# Tuning a minibinder against a bacterial flavodoxin family protein

The surface covered in this study belongs to a bacterial flavodoxin family protein and takes in helices, strands and loops. Like many protein surfaces, it mixes charged side chains with nonpolar ones. The binder was a helical miniprotein of 94 residues.

Target sequence: MTKVLILNGSARKGGNTDTLIESFMHGAAKNCDVESLRVSDFNVRPCKGCNACKASDTGRCVVHDDMMYFWEKLSKTDVLIIASPVYFYGISATLKAIVDRLHAPARSELPLKKLGLLLVAASSDPTVFDPIKLQYEKILSYFKLQNAGIVCVGGVEKPGDAQGSPLLAEAEKMGGLIE

Starting binder sequence: NRYRLFFRIAYVLFELLMEVDDDDIDEKKRIADEFEEYLDRLLGGDPDSDRVIRIRELLDEARDTDDVRELERLFFQAFRIVREMNEDDEAANQ

Computed backbone of the complex, before any changes:
């Protein structure tokens, strides 16, 4: 069974990121083993830029923190979903720290085939998502991953604002198309 | 030293637990039992009893759950305490 891992970059429980993730999971659970991890529950330090990972026996980062949990989960993961609120045109800093550390050589040994993107933003301006989408496209190309889809929900600030959005159905459809 | 030895054992047990099939929750629980057995053998008289007690509480919760994802999270929390104990001991010896 295809294994889907969602990295939730929001520290806010019950917010709009969680709502979007729940809709995606309803669709994905039909055909996939799906799990969501709130990254704020973990202590993952930023990449130091030292390149010691290139010399290590495992090809993993030499900084021993909670990134090891994500390496173990990812070693069984076929599809990775990056889910985040937009904070100053980026994904959350805590989620970005994990993404940065996947540049280590051990990433090439992961069974990962597809990447997907779920975003929420308070702004109604659709261009708020453009910087993240461009980064996402570069990551797909660099890691040679297929796109599992993108759903971006703007104009949502308070918990509950995403309820009733037709984009929740798009997230559910996106999840249901994963095989 | 006993902290470094236990940390190395705990690391191996964590890797083994994560490798076990998600459907085999009983084997994951057996690994949690093995973790506690080594805790008792190597750190049973440790003056830092608060952290040892917390590890036991986490492992008890791991044995009681029917949710493999919750079991993995609880085990990892226990492992993090062991990692912290080893880091503190290494710092004290510098």
């Amino acid at each position: 069974m295809t294994k889907v891992l969602i990295l939730n970059g929001s520290a806010r429980k019950g917010g709009n990121t969680d709502t979007l993730i729940e809709s995606f999971m309803h669709g994905a659970a039909k055909n996939c083993d799906v799990e969501s991890l709130r990254v704020s529950d973990f202590n993952v330090r930023p990449c130091k830029g030292c390149n010691a990972c290139k010399a290590s026996d495992t090809g993993r980062c030499v900084v021993h923190d909670d990134m090891m949990y994500f390496w173990e989960k990812l070693s069984k993961t076929d599809v990775l979903i990056i889910a985040s609120p937009v904070y100053f045109y980026g994904i959350s800093a805590t989620l970005k720290a994990i993404v940065d550390r996947l540049h280590a050589p051990a990433r090439s040994e992961l069974p990962l085939k597809k990447l997907g993107l779920l975003l929420v933003a308070a702004s109604s301006d659709p261009t708020v998502f453009d910087p993240i989408k461009l980064q996402y496209e570069k990551i797909l190309s660099y890691f040679k991953l297929q796109n599992a889809g993108i759903v971006c929900v703007g104009g949502v600030e308070k918990p509950g604002d995403a309820q009733g959005s037709p984009l929740l159905a798009e997230a559910e459809k996106m999840g249901g198309l994963i095989e | 030293n006993r902290y470094r030895l236990f940390f190395r054992i705990a690391y191996v047990l964590f890797e083994l637990l994560m490798e076990v099939d998600d459907d085999d929750i009983d084997e994951k629980k057996r690994i949690a039992d093995e973790f506690e057995e080594y805790l008792d053998r190597l750190l049973g008289g440790d003056p830092d009893s608060d952290r040892v007690i917390r590890i036991r509480e986490l492992l008890d919760e791991a044995r009681d759950t029917d949710d493999v994802r919750e079991l993995e999270r609880l085990f990892f929390q226990a492992f993090r305490i062991v990692r912290e104990m080893n880091e503190d001991d290494e710092a004290a010896n510098q």

All structures and binding changes were computed by a prediction model, and none was measured. Each variant was built on the best design so far, called the template, and compared with it. Replacements always refer to the binder.

## 1. F14->Y

F14->Y added a hydroxyl to a ring in helix 1. The model could not place the starting binder reliably, so F14 had no known partners. Predicted affinity turned out about unchanged. The placement remained uncertain, and the starting design stayed the template.

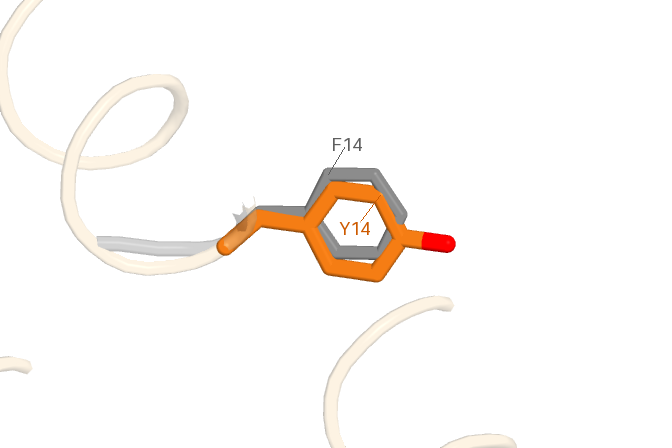
F14->Y with the old binder laid onto the new pose, old side chain gray and new one orange; target residues, blue in close-ups, are too distant to draw. Throughout, dashed lines are the polar contacts of just the one model drawn; some don't hold up in repeat predictions, and the text doesn't count them.

## 2. E72->G

E72->G removed an acidic side chain from helix 4, again without known partners. Binding was expected to be essentially no different. Glycine often destabilizes helices, but no cost showed in this poorly placed binder. The template stayed.

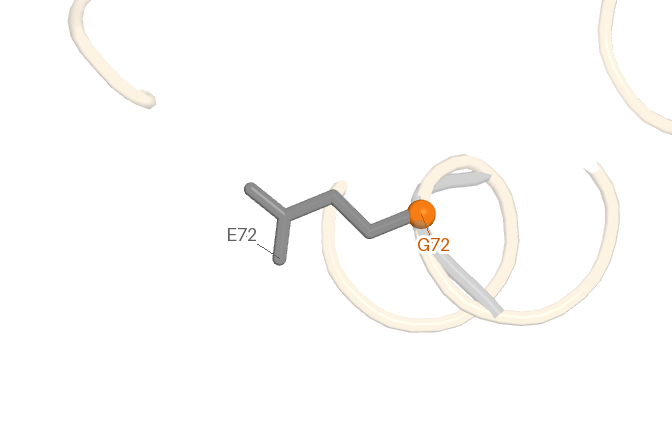
E72->G with the old binder laid onto the new pose and no target residue near enough to draw.

## 3. E19->D

E19->D shortened a helix 1 acid whose contacts were also unknown. In the model, binding appeared unaffected. The charge was the same and the position on the target still unresolved, and the replacement was dropped.

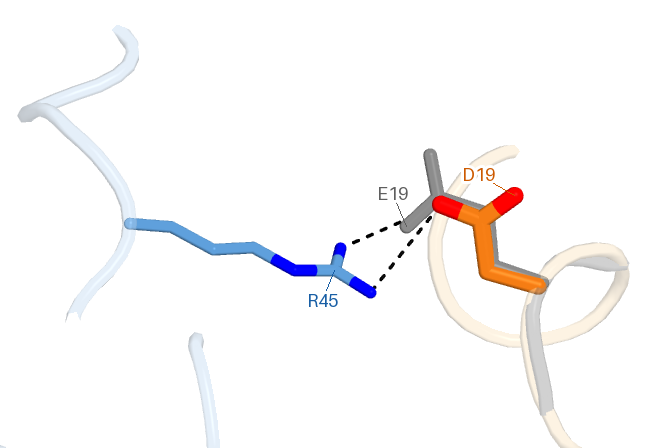
E19->D beside target R45, with the old binder laid onto the new pose.

## 4. E72->D

E72->D shortened the helix 4 glutamate, which still had no assignable partner. The binder was predicted to stick much as before, and the template stayed. With no reliable complex, neither replacement here revealed what the position might do at an interface.

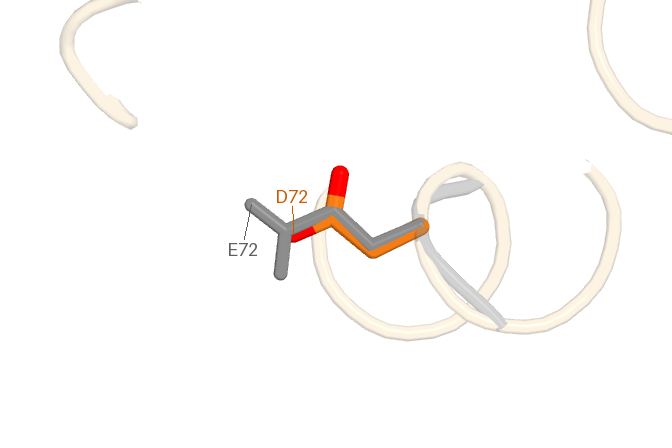
E72->D with the old binder laid onto the new pose and no target residue in range.

## 5. E87->M

E87->M exchanged an acid late in helix 4, with no established contacts, for a flexible nonpolar side chain. This pushed predicted binding essentially nowhere. No settled arrangement emerged, and the methionine was not kept.

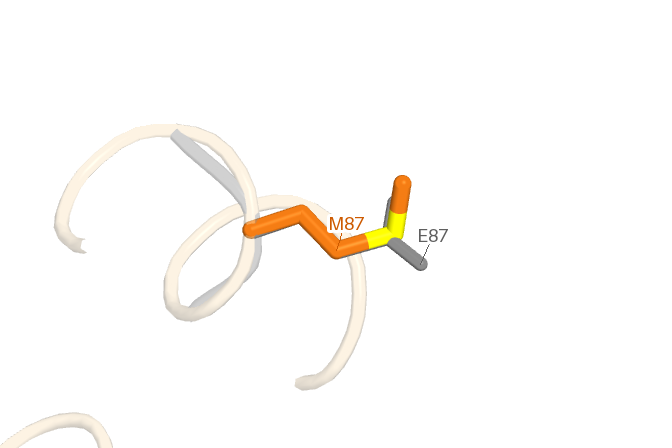
E87->M with the old binder laid onto the new pose and no target residue nearby.

## 6. F79->L

F79->L replaced a helix 4 ring, its partners undetermined, with a smaller branched side chain. Computed affinity turned out lower, so F79 stayed. The ring may have offered useful nonpolar surface, but neither design was placed well enough to confirm this.

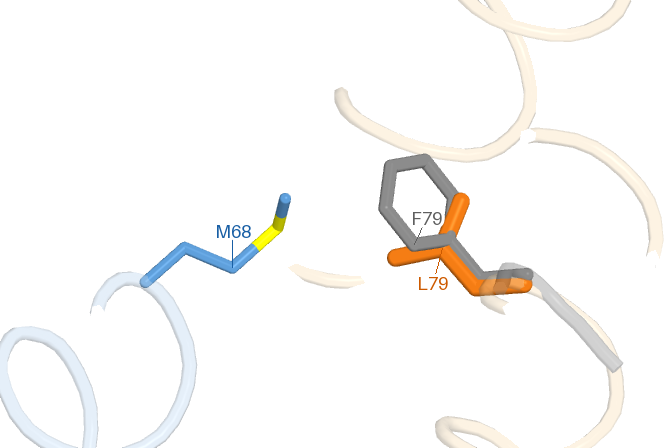
F79->L near target M68.

## 7. R8->A

R8->A removed a long, positive side chain with no known partners from helix 1. Binding was predicted to be tighter, and this variant became the template.

The binder now had a defined position on the target, although A8 itself made no consistent contact. The contacts therefore did not explain the gain. Alanine favors helices and takes little room, so it may have helped the fold or removed an obstruction.

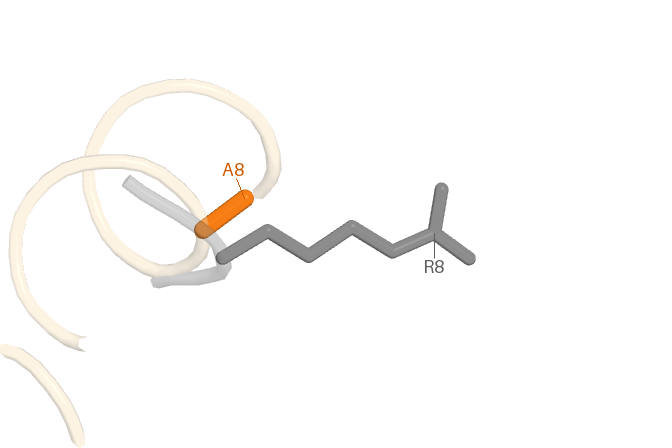
R8->A, with no target residue close enough to draw.

## 8. R73->Y + F76->H

R73->Y + F76->H changed two helix 4 residues. R73 had formed a salt bridge with target E35, while F76 had rested against target F42, D66, M68 and Y69. Modelled binding appeared diminished.

The binder lost its defined position, and both replacements were discarded. Tyrosine could not supply the positive charge, and histidine was probably too polar for a largely nonpolar patch. Either could have been responsible.

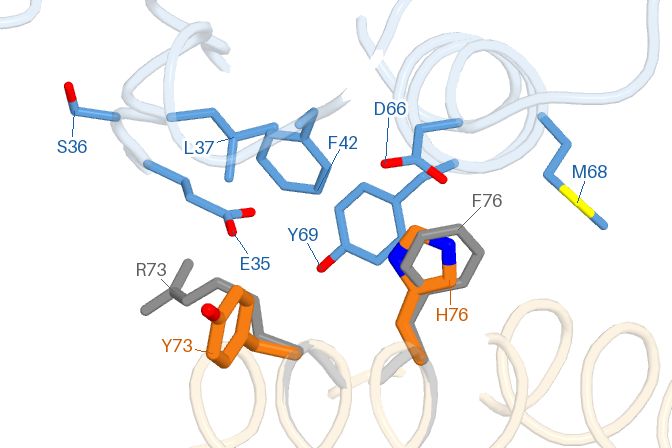
R73->Y + F76->H laid onto the earlier pose, with target E35, L37, F42, D66, M68 and Y69 among the residues drawn.

## 9. D64->A

D64->A removed a helix 3 acid that had no regular contact with the target. The binder was expected to stick about as before. Alanine also made no lasting contact, suggesting that the position lay outside the interface. The template stayed.

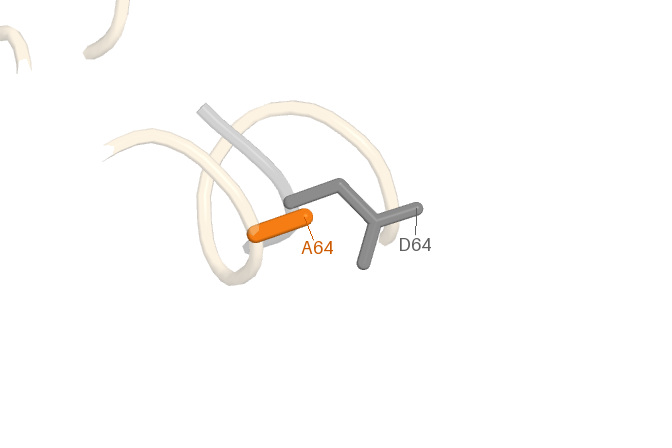
D64->A, with no target residue within drawing distance.

## 10. M18->Q + F76->L

M18->Q + F76->L altered helices 1 and 4. M18 had lain against target Y69, E72 and K73, with a backbone hydrogen bond to target K76. F76 had covered the patch around target M68. The pair pushed predicted binding downward.

The complex became uncertain, and the template stayed. Glutamine is more polar than methionine, and leucine lacks a broad ring, so packing may have suffered at either site.

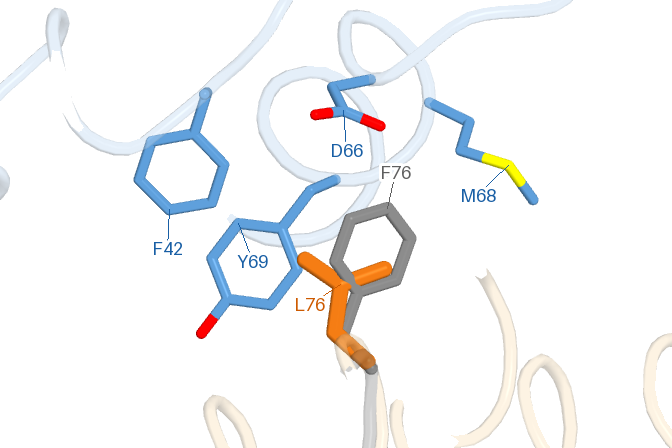
F76->L laid onto the earlier pose, beside target F42, D66, M68 and Y69.

## 11. F76->W + R83->W

F76->W + R83->W put two bulky rings on helix 4. F76 had occupied the same patch, while R83 had touched target D65 and formed a salt bridge with target D66. Predicted affinity turned out lower.

The model could no longer place the binder, and neither replacement was kept. Tryptophan may have crowded the patch, or losing the charge pair may have mattered more. Position 76 had never been changed alone, so its share remained unknown.

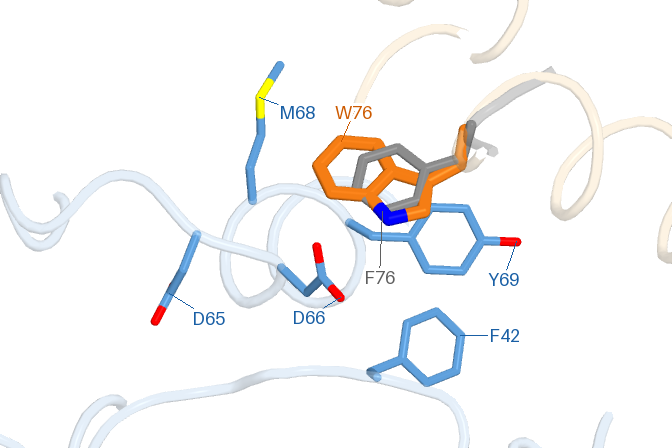
F76->W with target F42, D65, D66, M68 and Y69.

## 12. R73->A

R73->A cut back the arginine paired with target E35. Binding was expected to be weaker, and R73 stayed.

This single replacement was enough to unsettle the complex. Both alanine and the earlier tyrosine lacked a positive charge, consistent with the salt bridge helping to anchor helix 4.

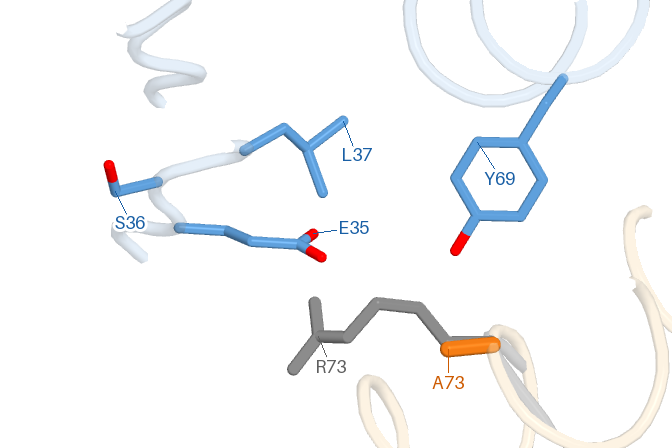
R73->A laid onto the earlier pose, with target E35, S36, L37 and Y69.

## 13. R69->H

R69->H changed a helix 4 arginine that had formed salt bridges with target D33 and E35, leaned on E35 and hydrogen-bonded to the backbone of target V34. Modelled binding appeared greatly enhanced, and the variant became the template.

H69 still lay against target E35 and made hydrogen bonds to target D33, E35 and K73. Elsewhere, binder E72 gained a salt bridge with target K76, while binder V20 lost a backbone hydrogen bond to that lysine. Histidine is compact, usually neutral and able to donate and accept hydrogen bonds. It probably suited this mixture of acids and lysine better than a long positive side chain.

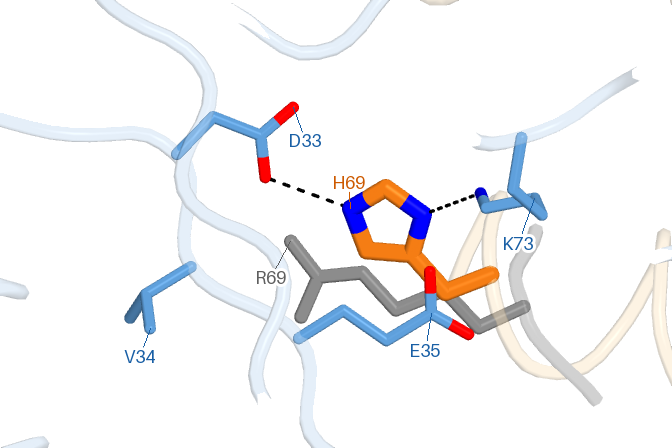
R69->H among target D33, V34, E35 and K73.

## 14. F14->A + E15->D

F14->A + E15->D shortened two neighbors in helix 1. F14 had pressed against target M68, Y69 and E72, and E15 had sat near the like charge of target E72. The binder was predicted to stick far less tightly.

Its placement became unreliable, and the template stayed. Losing the ring plausibly removed important packing, but aspartate also kept the negative charge and is poor at forming helices. The effects could not be separated.

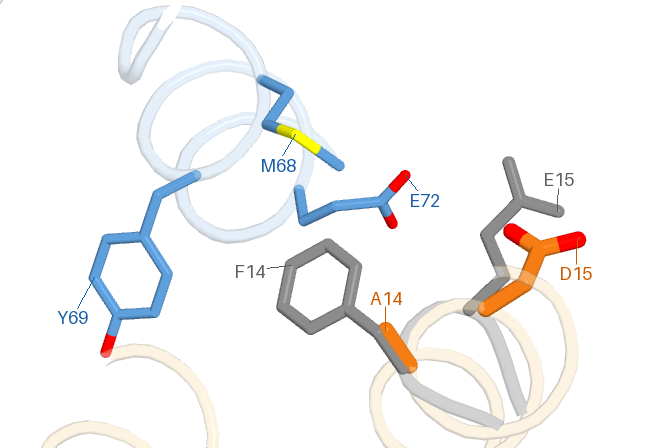
F14->A + E15->D laid onto the earlier pose, facing target M68, Y69 and E72.

## 15. M18->Q + D22->P

M18->Q + D22->P changed the methionine lying on target Y69, E72 and K73, along with a nearby loop residue. That residue, D22, had formed salt bridges with target K3 and K76, though close to the like charge of target D33. Together they pushed computed binding sharply downward.

No dependable complex remained, and both were dropped. Proline removed the charge and may have distorted the loop. Glutamine at 18 had now featured in two setbacks, but never alone.

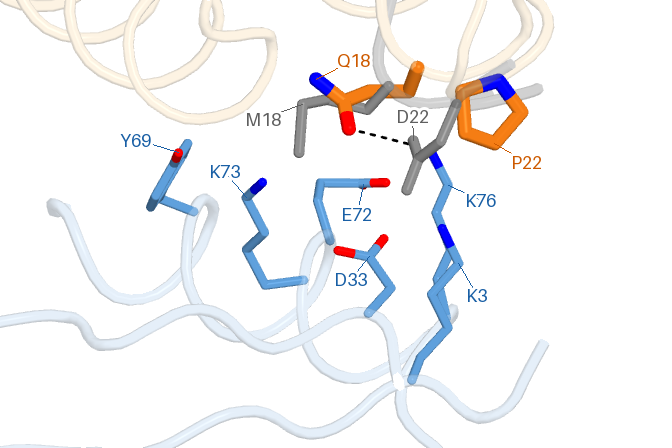
M18->Q + D22->P with target K3, D33, Y69, E72, K73 and K76.

## 16. E15->R

E15->R reversed the charge of the helix 1 acid beside target E72. Predicted affinity turned out higher, and the variant became the template.

R15 lay against target E72 and formed a salt bridge with it. Turning repulsion into attraction probably outweighed the arginine's proximity to positive target R60.

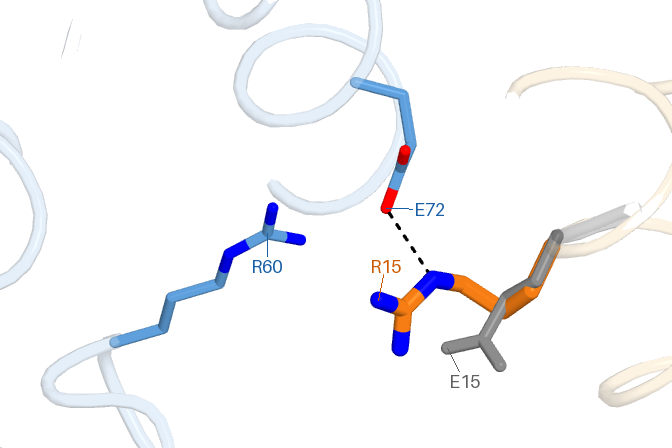
E15->R with target R60 and E72.

## 17. F6->Y + E19->R

F6->Y + E19->R changed two helix 1 residues, neither of which had consistently touched the target. Binding was expected to be tighter, and both entered the template.

Y6 still made no stable contact. R19 formed a salt bridge with target E72 near target R60, while R15 lost its contacts with both. The bridge had thus moved one helical turn. R19 may have offered better geometry, or removing another acid may have helped, but a contribution from Y6 could not be excluded.

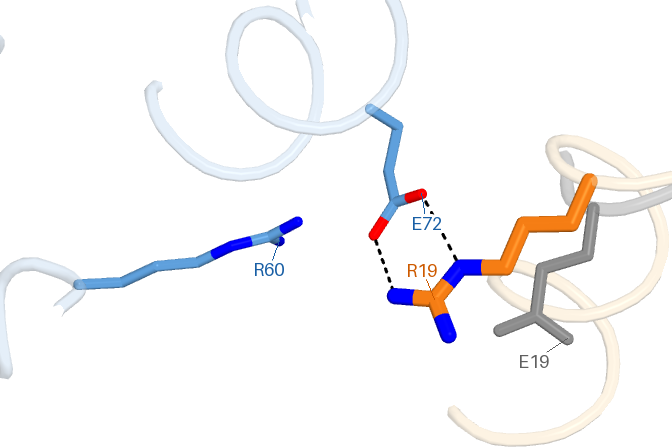
E19->R with target R60 and E72.

## 18. R4->E

R4->E reversed a charge early in helix 1, where arginine had no persistent target contact. Modelled binding appeared diminished, and R4 stayed.

E4 made no such contact either, leaving the loss unexplained by the interface. Longer-range repulsion from this acid-rich surface was one possibility.

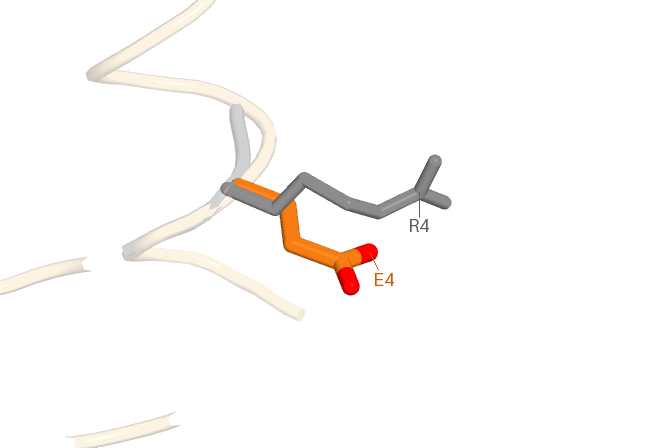
R4->E, with no target residue near enough to show.

## What the target wants from a binder

The best design was variant 17, carrying F6->Y + R8->A + E15->R + E19->R + R69->H. It was predicted to bind far better than the start, with a confidently modelled interface.

Final binder sequence: NRYRLYFAIAYVLFRLLMRVDDDDIDEKKRIADEFEEYLDRLLGGDPDSDRVIRIRELLDEARDTDDVHELERLFFQAFRIVREMNEDDEAANQ

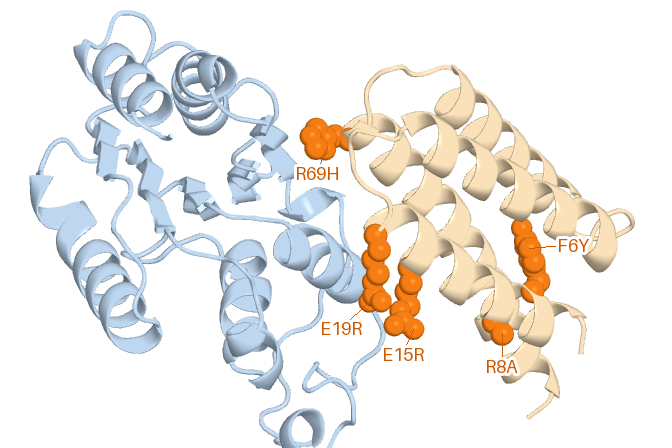
The final complex, with the target pale blue, the binder pale orange and side chains that differ from the start as orange spheres.

The predictions favored nonpolar cover over the patch around target F42, M68 and Y69, supplied by binder Y11, F14, M18, F76 and F79. Variants that shrank, enlarged or added polarity to this cluster lost ground once the binder had a defined position, although all contained paired replacements.

Around that patch, the predictions favored complementary charges. Binder R73 met target E35, R80 and R83 met target D66, and an arginine at 15 or 19 met target E72. Binder D22 paired with target K3 and K76, and binder E72 with target K73 and K76. Where target D33, E35 and K73 converged, histidine at 69 was strongly preferred to arginine. Alanine at 8 also helped, without a direct contact.

The predictions argued against removing R73, placing an acid at 4 or 15, or disturbing the nonpolar cluster and the D22 loop. The neutral early results at 14 and 72 came from an unplaced binder, so they did not show that those positions were free to vary.